# Reading a nanobody interface, variant by variant

The starting design is a 113-residue nanobody (VHH) modelled against an ABM domain-containing protein from Oscillospiraceae. Every structure and every effect on binding described here comes from computation rather than experiment.

Target: MLLLSVKYTARPGGGEKFVREITDSGILDAVRAEDGCISYDYYFSAESPDTVLLIEKWASPEQQEAHIQSAHMAELMNIKEKYILNTAVEKVVL

Starting nanobody: QVQLVESGGGLVQPGRSLRLSCAASGYTISNNRVAWYRQAPGKQRELVASIEELGYIYYADSVKGRFTISRDNGKNTVYLQMNSLKPEDTAVYYCNVNYNAYWGQGTQVTVSS

Predicted structure:
């Protein structure tokens, strides 16, 4: 099982818009329906609404790699370009 | 101190190739978004190619099939192989790591007969 922690720093006022656009575009529902997706959840920092944490759980690294190759990753990249100033990624194999 | 140093730019004839390199120091590029942007005179900077945080690779339509982004994590270096160069590719090319966090100084690519 693979766990990913992706921390986004968004532009001022951009954190909530970032998550809303991902949700409204249908990307979030599509990712959650992918084979091997156990969970895929966004959280806001209690101290800063523009700090967004994504926690992903995948049944295997191979299924997470298939997720990266999916067609909706291009749309996700475009949304990140609008709002995101930097990221920090951690991977944990369980 | 983080430093990104681009190299490999120059003046070339149309149809030729160049390989850009971006050596990073003070920051490990593995598992980070790496990208090449370019800015032509009088135009806004545009994303040319990226390797996203988890491995998705993007190319702008204008370069797709001609340019290849890659990285060597052991050398902490990002590359842009540019084949079949056109005059429209003339620009300053910038190496970028982690969105707005780190930028190189830029390297000039000029494609002219």
């Amino acid at each position: 099982m693979l766990l990913l922690s992706v921390k986004y720093t968004a532009r001022p006022g951009g954190g909530e818009k970032f998550v809303r656009e991902i949700t409204d575009s249908g990307i979030l529902d599509a990712v959650r329906a992918e084979d091997g997706c156990i969970s895929y959840d966004y959280y806001f920092s209690a101290e800063s609404p523009d700090t967004v944490l994504l926690i992903e759980k995948w049944a295997s690294p191979e299924q997470q790699e298939a997720h990266i190759q999916s067609a909706h990753m291009a749309e996700l990249m475009n949304i990140k370009e609008k709002y995101i100033l930097n990221t920090a990624v951690e991977k944990v194999v369980l | 101190q983080v430093q990104l140093v681009e190299s490999g730019g120059g003046l070339v004839q149309p149809g030729r190739s160049l390989r850009l390199s971006c050596a990073a120091s003070g920051y490990t590029i593995s598992n980070n978004r790496v990208a090449w942007y370019r800015q032509a005179p009088g135009k806004q900077r545009e994303l040319v190619a990226s390797i996203e945080e988890l491995g998705y690779i993007y190319y702008a339509d204008s370069v797709k099939g001609r340019f290849t982004i890659s990285r060597d994590n052991g050398k902490n270096t990002v590359y842009l192989q540019m084949n079949s160069l056109k005059p429209e590719d003339t620009a300053v090319y910038y190496c970028n790591v982690n969105y707005n966090a780190y930028w190189g100084q830029g390297t000039q690519v000029t494609v002219s007969s």

Numbering is sequential along each chain and follows no antibody scheme.

The nanobody sits across helices and strands of the target. On the helical side, its R33 and Y37 engage target E81, its E52 and E53 pair with target K80, and its L47, Y56 and Y58 cover the target's M73, A74 and M77. Its L54 touches target L4, while CDR3 residues N98, Y99 and N100 lie along the target's L85–T87 strand.

All mutations are in the nanobody. Each variant is made from and compared with the current lead, initially this design.

## 1. Y99I

Y99 hydrogen-bonds to target K80 and packs against K80 and I84–T87. Can isoleucine stand in?

Prediction: The variant ranks far worse, and no reliable bound structure emerges. Isoleucine is hydrophobic but probably lacks the reach and flat face to cover this stretch, and it has no hydroxyl.

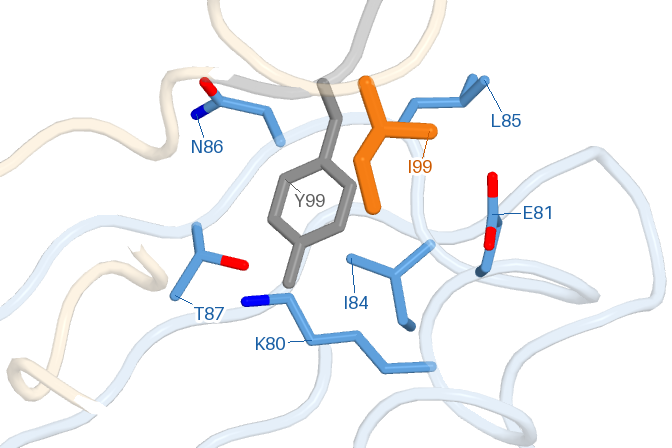
Y99I beside target K80, E81 and I84–T87, with the old side chain gray, the new one orange and target residues blue. The close-ups each come from a single predicted structure, whose polar contacts are dashed; the discussion ignores those that don't recur across predictions.

## 2. R33Y+E53D+Y99T

R33 forms a salt bridge with target E81. E53 forms one with target K80 and also contacts T87 and V89, while Y99 spans the adjoining strand. What happens when all three change?

Prediction: Binding is expected to suffer greatly, and the placement becomes uncertain. A lost charge, a shortened acid and a missing ring could each contribute.

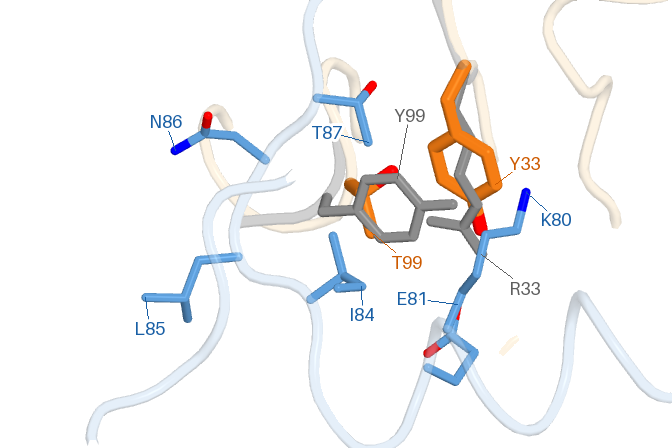
Y99T and R33Y near target K80, E81 and I84–T87, with the variant overlaid on the earlier pose.

## 3. G55Y+N98L

G55 only grazes target I68. N98 rests on target N86 and hydrogen-bonds to T87, including its backbone. How do more hydrophobic residues fare?

Prediction: The pair is expected to hurt badly, leaving no dependable model of the complex. Leucine's side chain cannot hydrogen-bond, and replacing glycine may strain CDR2, but the effects cannot be separated.

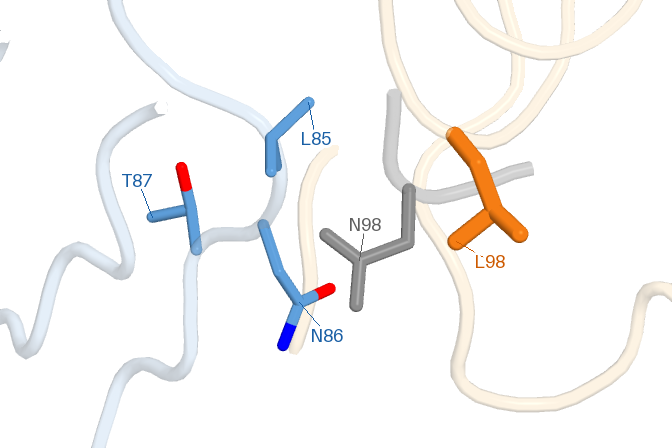
N98L beside target L85, N86 and T87.

## 4. N98K

Lysine, like asparagine, can donate hydrogen bonds. Can it take over N98's contacts with target N86 and T87?

Prediction: This mutation is predicted to diminish binding sharply, with the docking unresolved. The site probably favors a short, neutral amide that both donates and accepts hydrogen bonds.

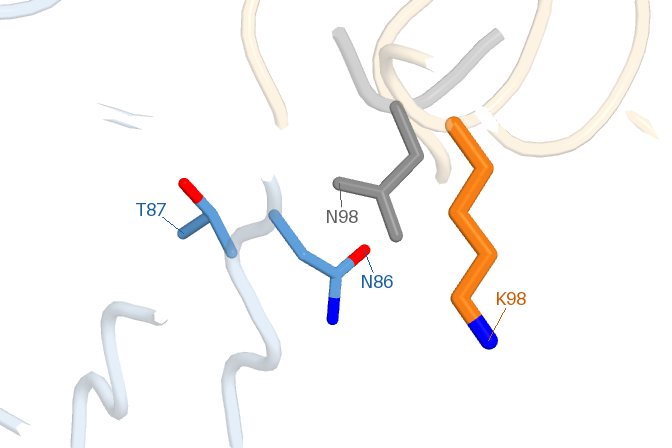
N98K beside target N86 and T87.

## 5. Y56E

Y56 in CDR2 lies against the target's helical M73 and A74. What does an acid do here?

Prediction: A large drop in affinity is expected, and the nanobody finds no convincing position. Glutamate likely pays to shed water against nonpolar residues that offer no compensating charge.

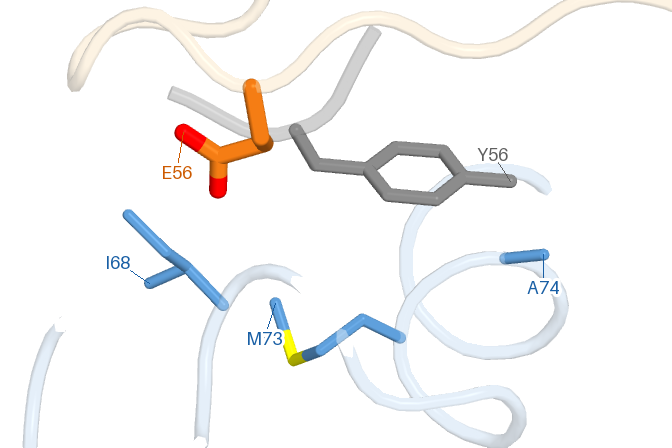
Y56E near target I68, M73 and A74.

## 6. R33Y+N98T+Y99F

R33 pairs with target E81, N98 bonds to target T87, and Y99 covers target K80 and I84–T87. Is it enough to keep position 98 polar and position 99 aromatic?

Prediction: The variant ranks far worse, without a trustworthy bound arrangement. The salt bridge and Y99's hydroxyl disappear together as the amide is replaced, so phenylalanine cannot be judged separately.

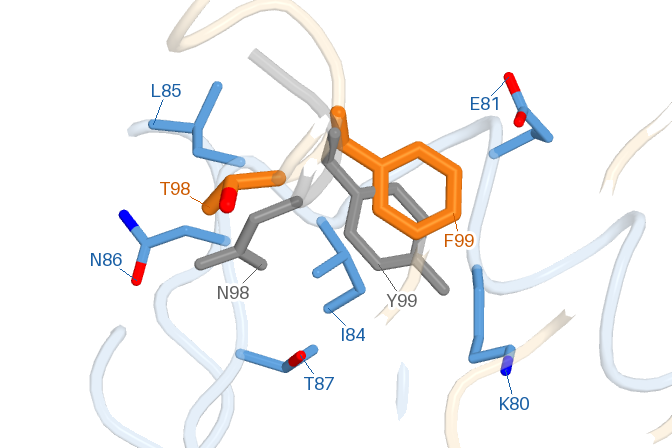
Y99F and N98T near target K80, E81 and I84–T87, with the variant overlaid on the earlier pose.

## 7. E53D+L54F+N100M

E53 reaches target K80, T87 and V89, and L54 touches target L4. N100 packs on target L85 and shares a backbone hydrogen bond with it. How does this combination compare?

Prediction: It ranks worse. F54 adds target I68 and M100 preserves the L85 contacts, but D53 keeps only V89. The shorter acid's loss of K80 and T87 is a plausible, unisolated cause.

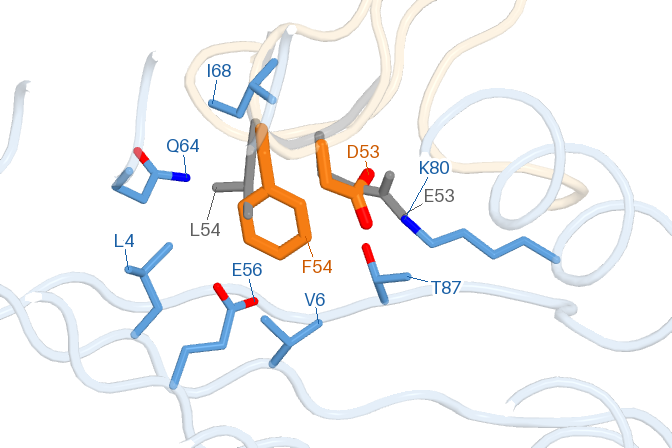
L54F and E53D among target L4, V6, E56, Q64, I68, K80 and T87.

## 8. N32G

N32 in CDR1 merely brushes target T87. Does its side chain matter?

Prediction: Removing it is expected to hurt, and the binding mode becomes uncertain. So faint a contact does not explain this, though glycine might loosen the loop.

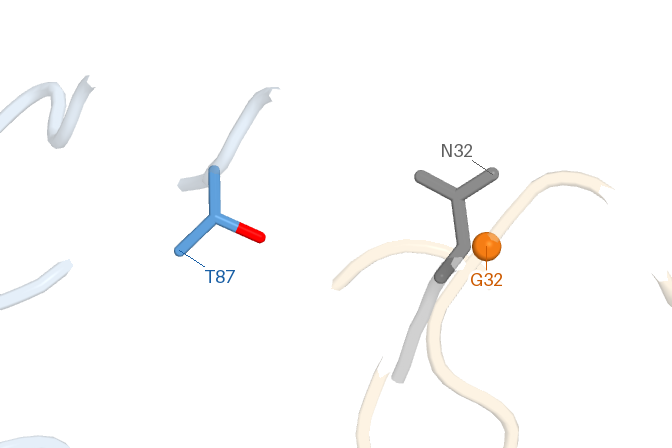
N32G near target T87.

## 9. L54F+Y58W

L54 touches target L4, and Y58 rests on target M77. What do bulkier aromatic residues bring?

Prediction: The pair is predicted to boost binding, and the variant becomes the current lead. F54 contacts target L4, V6, I68 and V89, while W58 stays on M77 and E53 stops packing on T87. Fuller coverage of nonpolar surface may explain the gain, though neither mutation is tested alone.

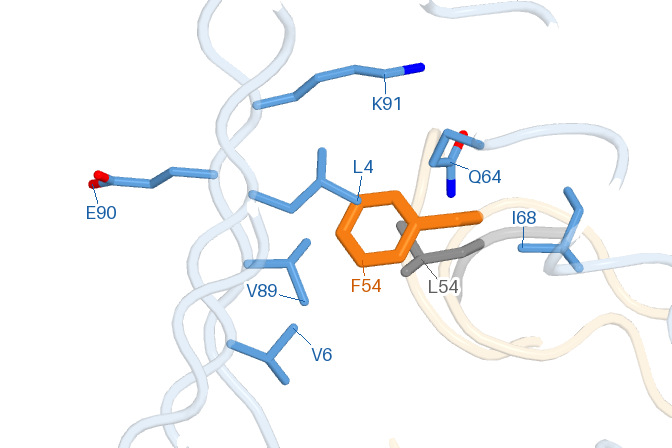
L54F among target L4, V6, Q64, I68 and V89–K91.

## 10. R33Y+Y99W

R33 still pairs with target E81, and Y99 still covers K80 and I84–T87. Does tyrosine at 33 work with a larger ring at 99?

Prediction: Affinity is expected to fall steeply, and no clear pose results. The missing salt bridge, a poorly fitting tryptophan or both could be responsible.

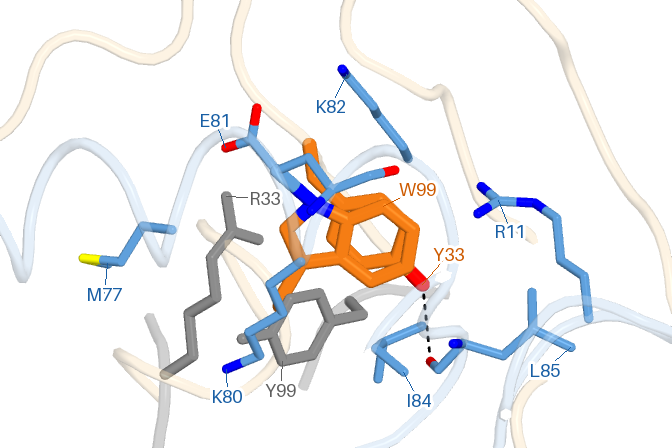
Y99W and R33Y near target R11, M77, K80–K82, I84 and L85.

## 11. V34L+F54L

V34 has no consistent contact with the target, while F54 touches its L4, V6, I68 and V89. What follows if both become leucine?

Prediction: The ranking is essentially unchanged, so the current lead stays. L54 touches only target L4, and E53 regains its packing on T87. Phenylalanine's extra contacts seem dispensable, hinting that W58 mattered in variant 9, unless V34L compensates here.

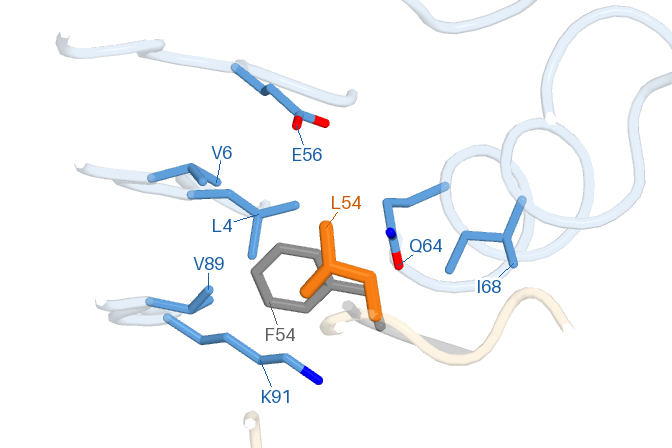
F54L among target L4, V6, E56, Q64, I68, V89 and K91.

## 12. N32I+Y99R

N32 makes no steady target contact in the current lead, while Y99 lies across target K80 and I84–T87. Can isoleucine and a long arginine serve instead?

Prediction: The variant ranks far worse and lacks a credible docked structure. Arginine would bring positive charge near target K80 while removing the ring, although N32I may also contribute.

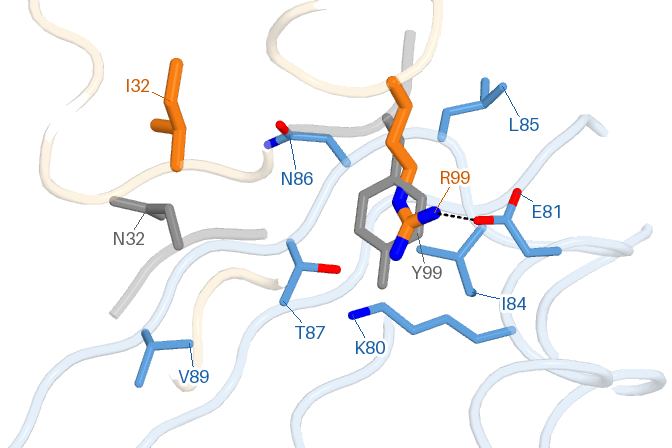
Y99R and N32I near target K80, E81, I84–T87 and V89.

## 13. E52D

E52 packs on target M77 and forms a salt bridge with K80. What does shortening it by one carbon do?

Prediction: This is expected to enhance affinity greatly, making the variant the current lead. D52 keeps the salt bridge but leaves target M77, which nanobody Y56 now touches. Nanobody N31 also gains a hydrogen bond to target K91.

Some contacts disappear: nanobody Y37 releases target E81, L47 leaves M77, and E53 loses its hydrogen bond to T87. The shorter acid may let the interface settle more favorably while still holding K80.

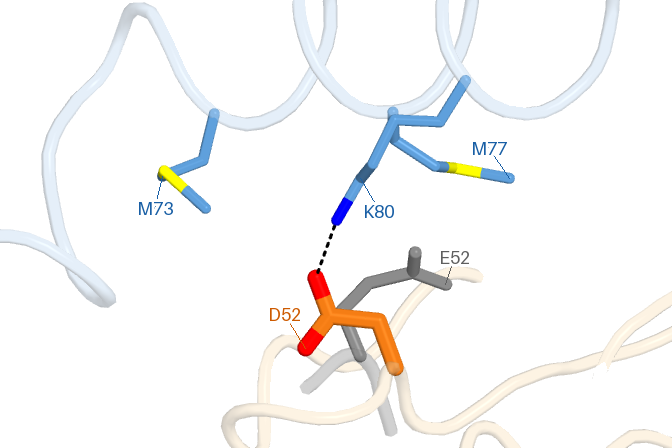
E52D beside target M73, M77 and K80.

## 14. W58R+N100G

W58 covers target M77, and N100 meets target L85 through both packing and a backbone hydrogen bond. How do arginine and glycine fare?

Prediction: Binding is predicted to diminish greatly. R58 trades target M77 for a hydrogen bond to N78, and G100 retains only the backbone bond. Nanobody N31 releases target K91, while D52 gains M77 and N98 bonds to N86. The new contacts apparently cannot repay the lost packing.

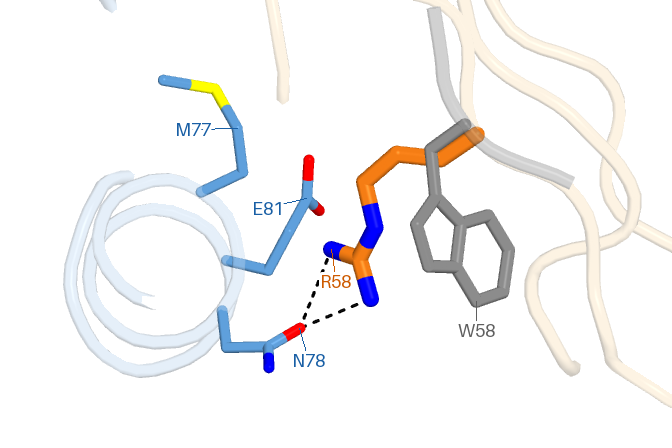
W58R near target M77, N78 and E81.

## 15. D52S+E53L+Y99R

D52 and E53 both pair with target K80, E53 also touches V89, and Y99 now packs on I84–T87. What if the acids become neutral and position 99 positive?

Prediction: The change is expected to hurt severely, leaving the pose in doubt. Target K80 loses both acidic partners and may face a like charge, though no single mutation can be blamed.

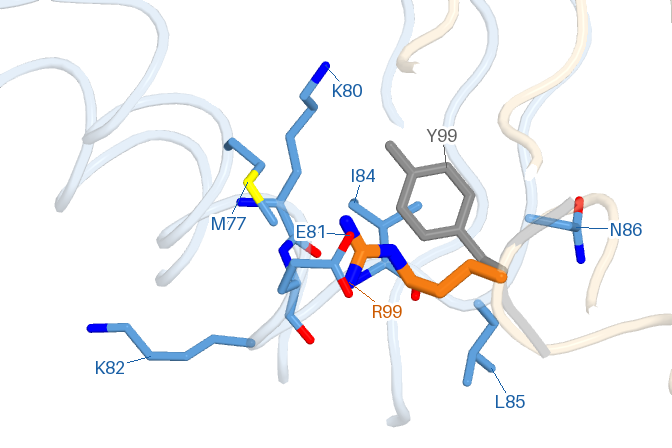
Y99R near target M77, K80–K82 and I84–N86, with the variant overlaid on the earlier pose.

## 16. N32D+F54I+N100K

N32 skims target T87, F54 now rests on target V6 and I68, and N100 holds target L85. What comes of two new charges and a branched hydrophobic residue?

Prediction: The variant ranks better and becomes the current lead. D32 still only skims T87, I54 packs on L4 and I68, and K100 keeps both L85 contacts despite approaching the target's positive R11. Nanobody E53 regains T87 packing, while N31 loses its bond to K91. A better fit at 54 is possible, but the contacts do not single out a cause.

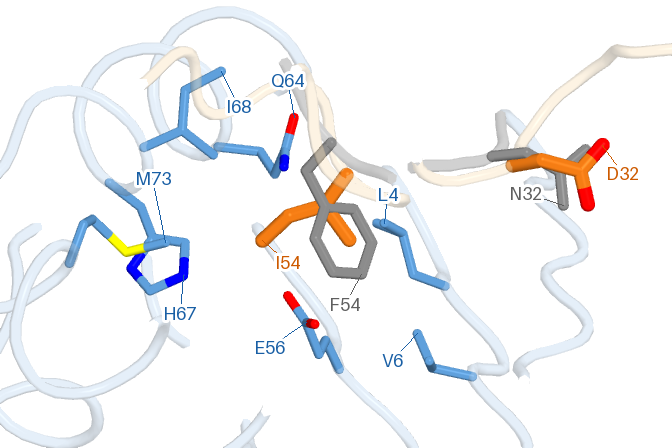
F54I and N32D near target L4, V6, E56, Q64, H67, I68 and M73.

## 17. A101R

A101 in CDR3 makes only glancing contact with target L85. What does a long, charged side chain change?

Prediction: Little difference in affinity is expected, and the mutation is not kept. R101 packs on target N86, and nanobody K100 no longer lies close to R11, yet these shifts bring no net benefit.

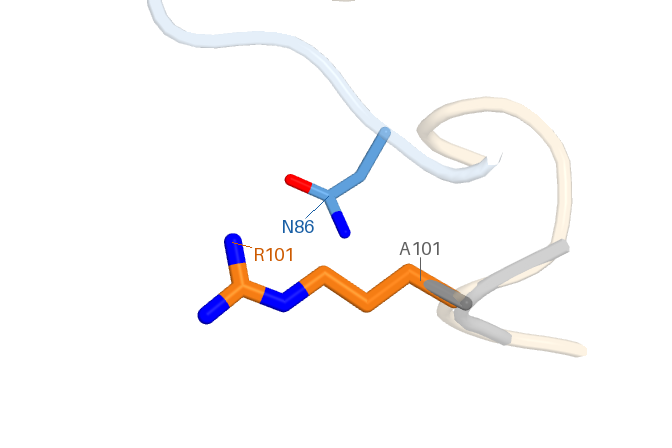
A101R beside target N86.

## What the target wants

The best design is variant 16, carrying N32D+E52D+L54I+Y58W+N100K. It ranks far better than the start, and its interface is predicted with confidence.

Final nanobody: QVQLVESGGGLVQPGRSLRLSCAASGYTISNDRVAWYRQAPGKQRELVASIDEIGYIWYADSVKGRFTISRDNGKNTVYLQMNSLKPEDTAVYYCNVNYKAYWGQGTQVTVSS

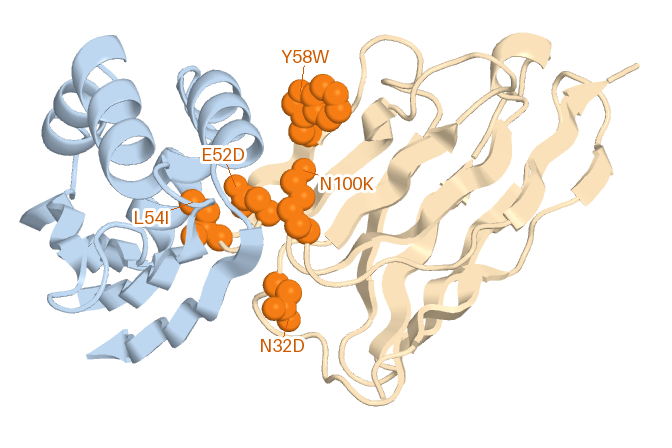
The final complex, with the target pale blue, the nanobody pale orange and side chains that differ from the start as orange spheres.

The predictions favor acids facing target K80, with a short aspartate at nanobody position 52 and, less certainly, the longer glutamate at 53. Nanobody R33 supplies the opposite charge for target E81, although its replacement is never tested alone.

On the target's nonpolar surface, they favor aromatic Y56 and W58 over the M73–M77 helix and a hydrophobic residue at 54 against L4 and I68. Leucine, phenylalanine and isoleucine all appear workable there.

Along the target's L85–T87 strand, they favor N98 for hydrogen bonding and Y99 for broad packing. Position 100 bonds through its backbone and seems to accept varied side chains that can rest on L85.

The changes to avoid, by these predictions, are replacing N98 or Y99, putting charge in place of the rings at 56 or 58, removing the acids that face K80, and introducing glycine at 32.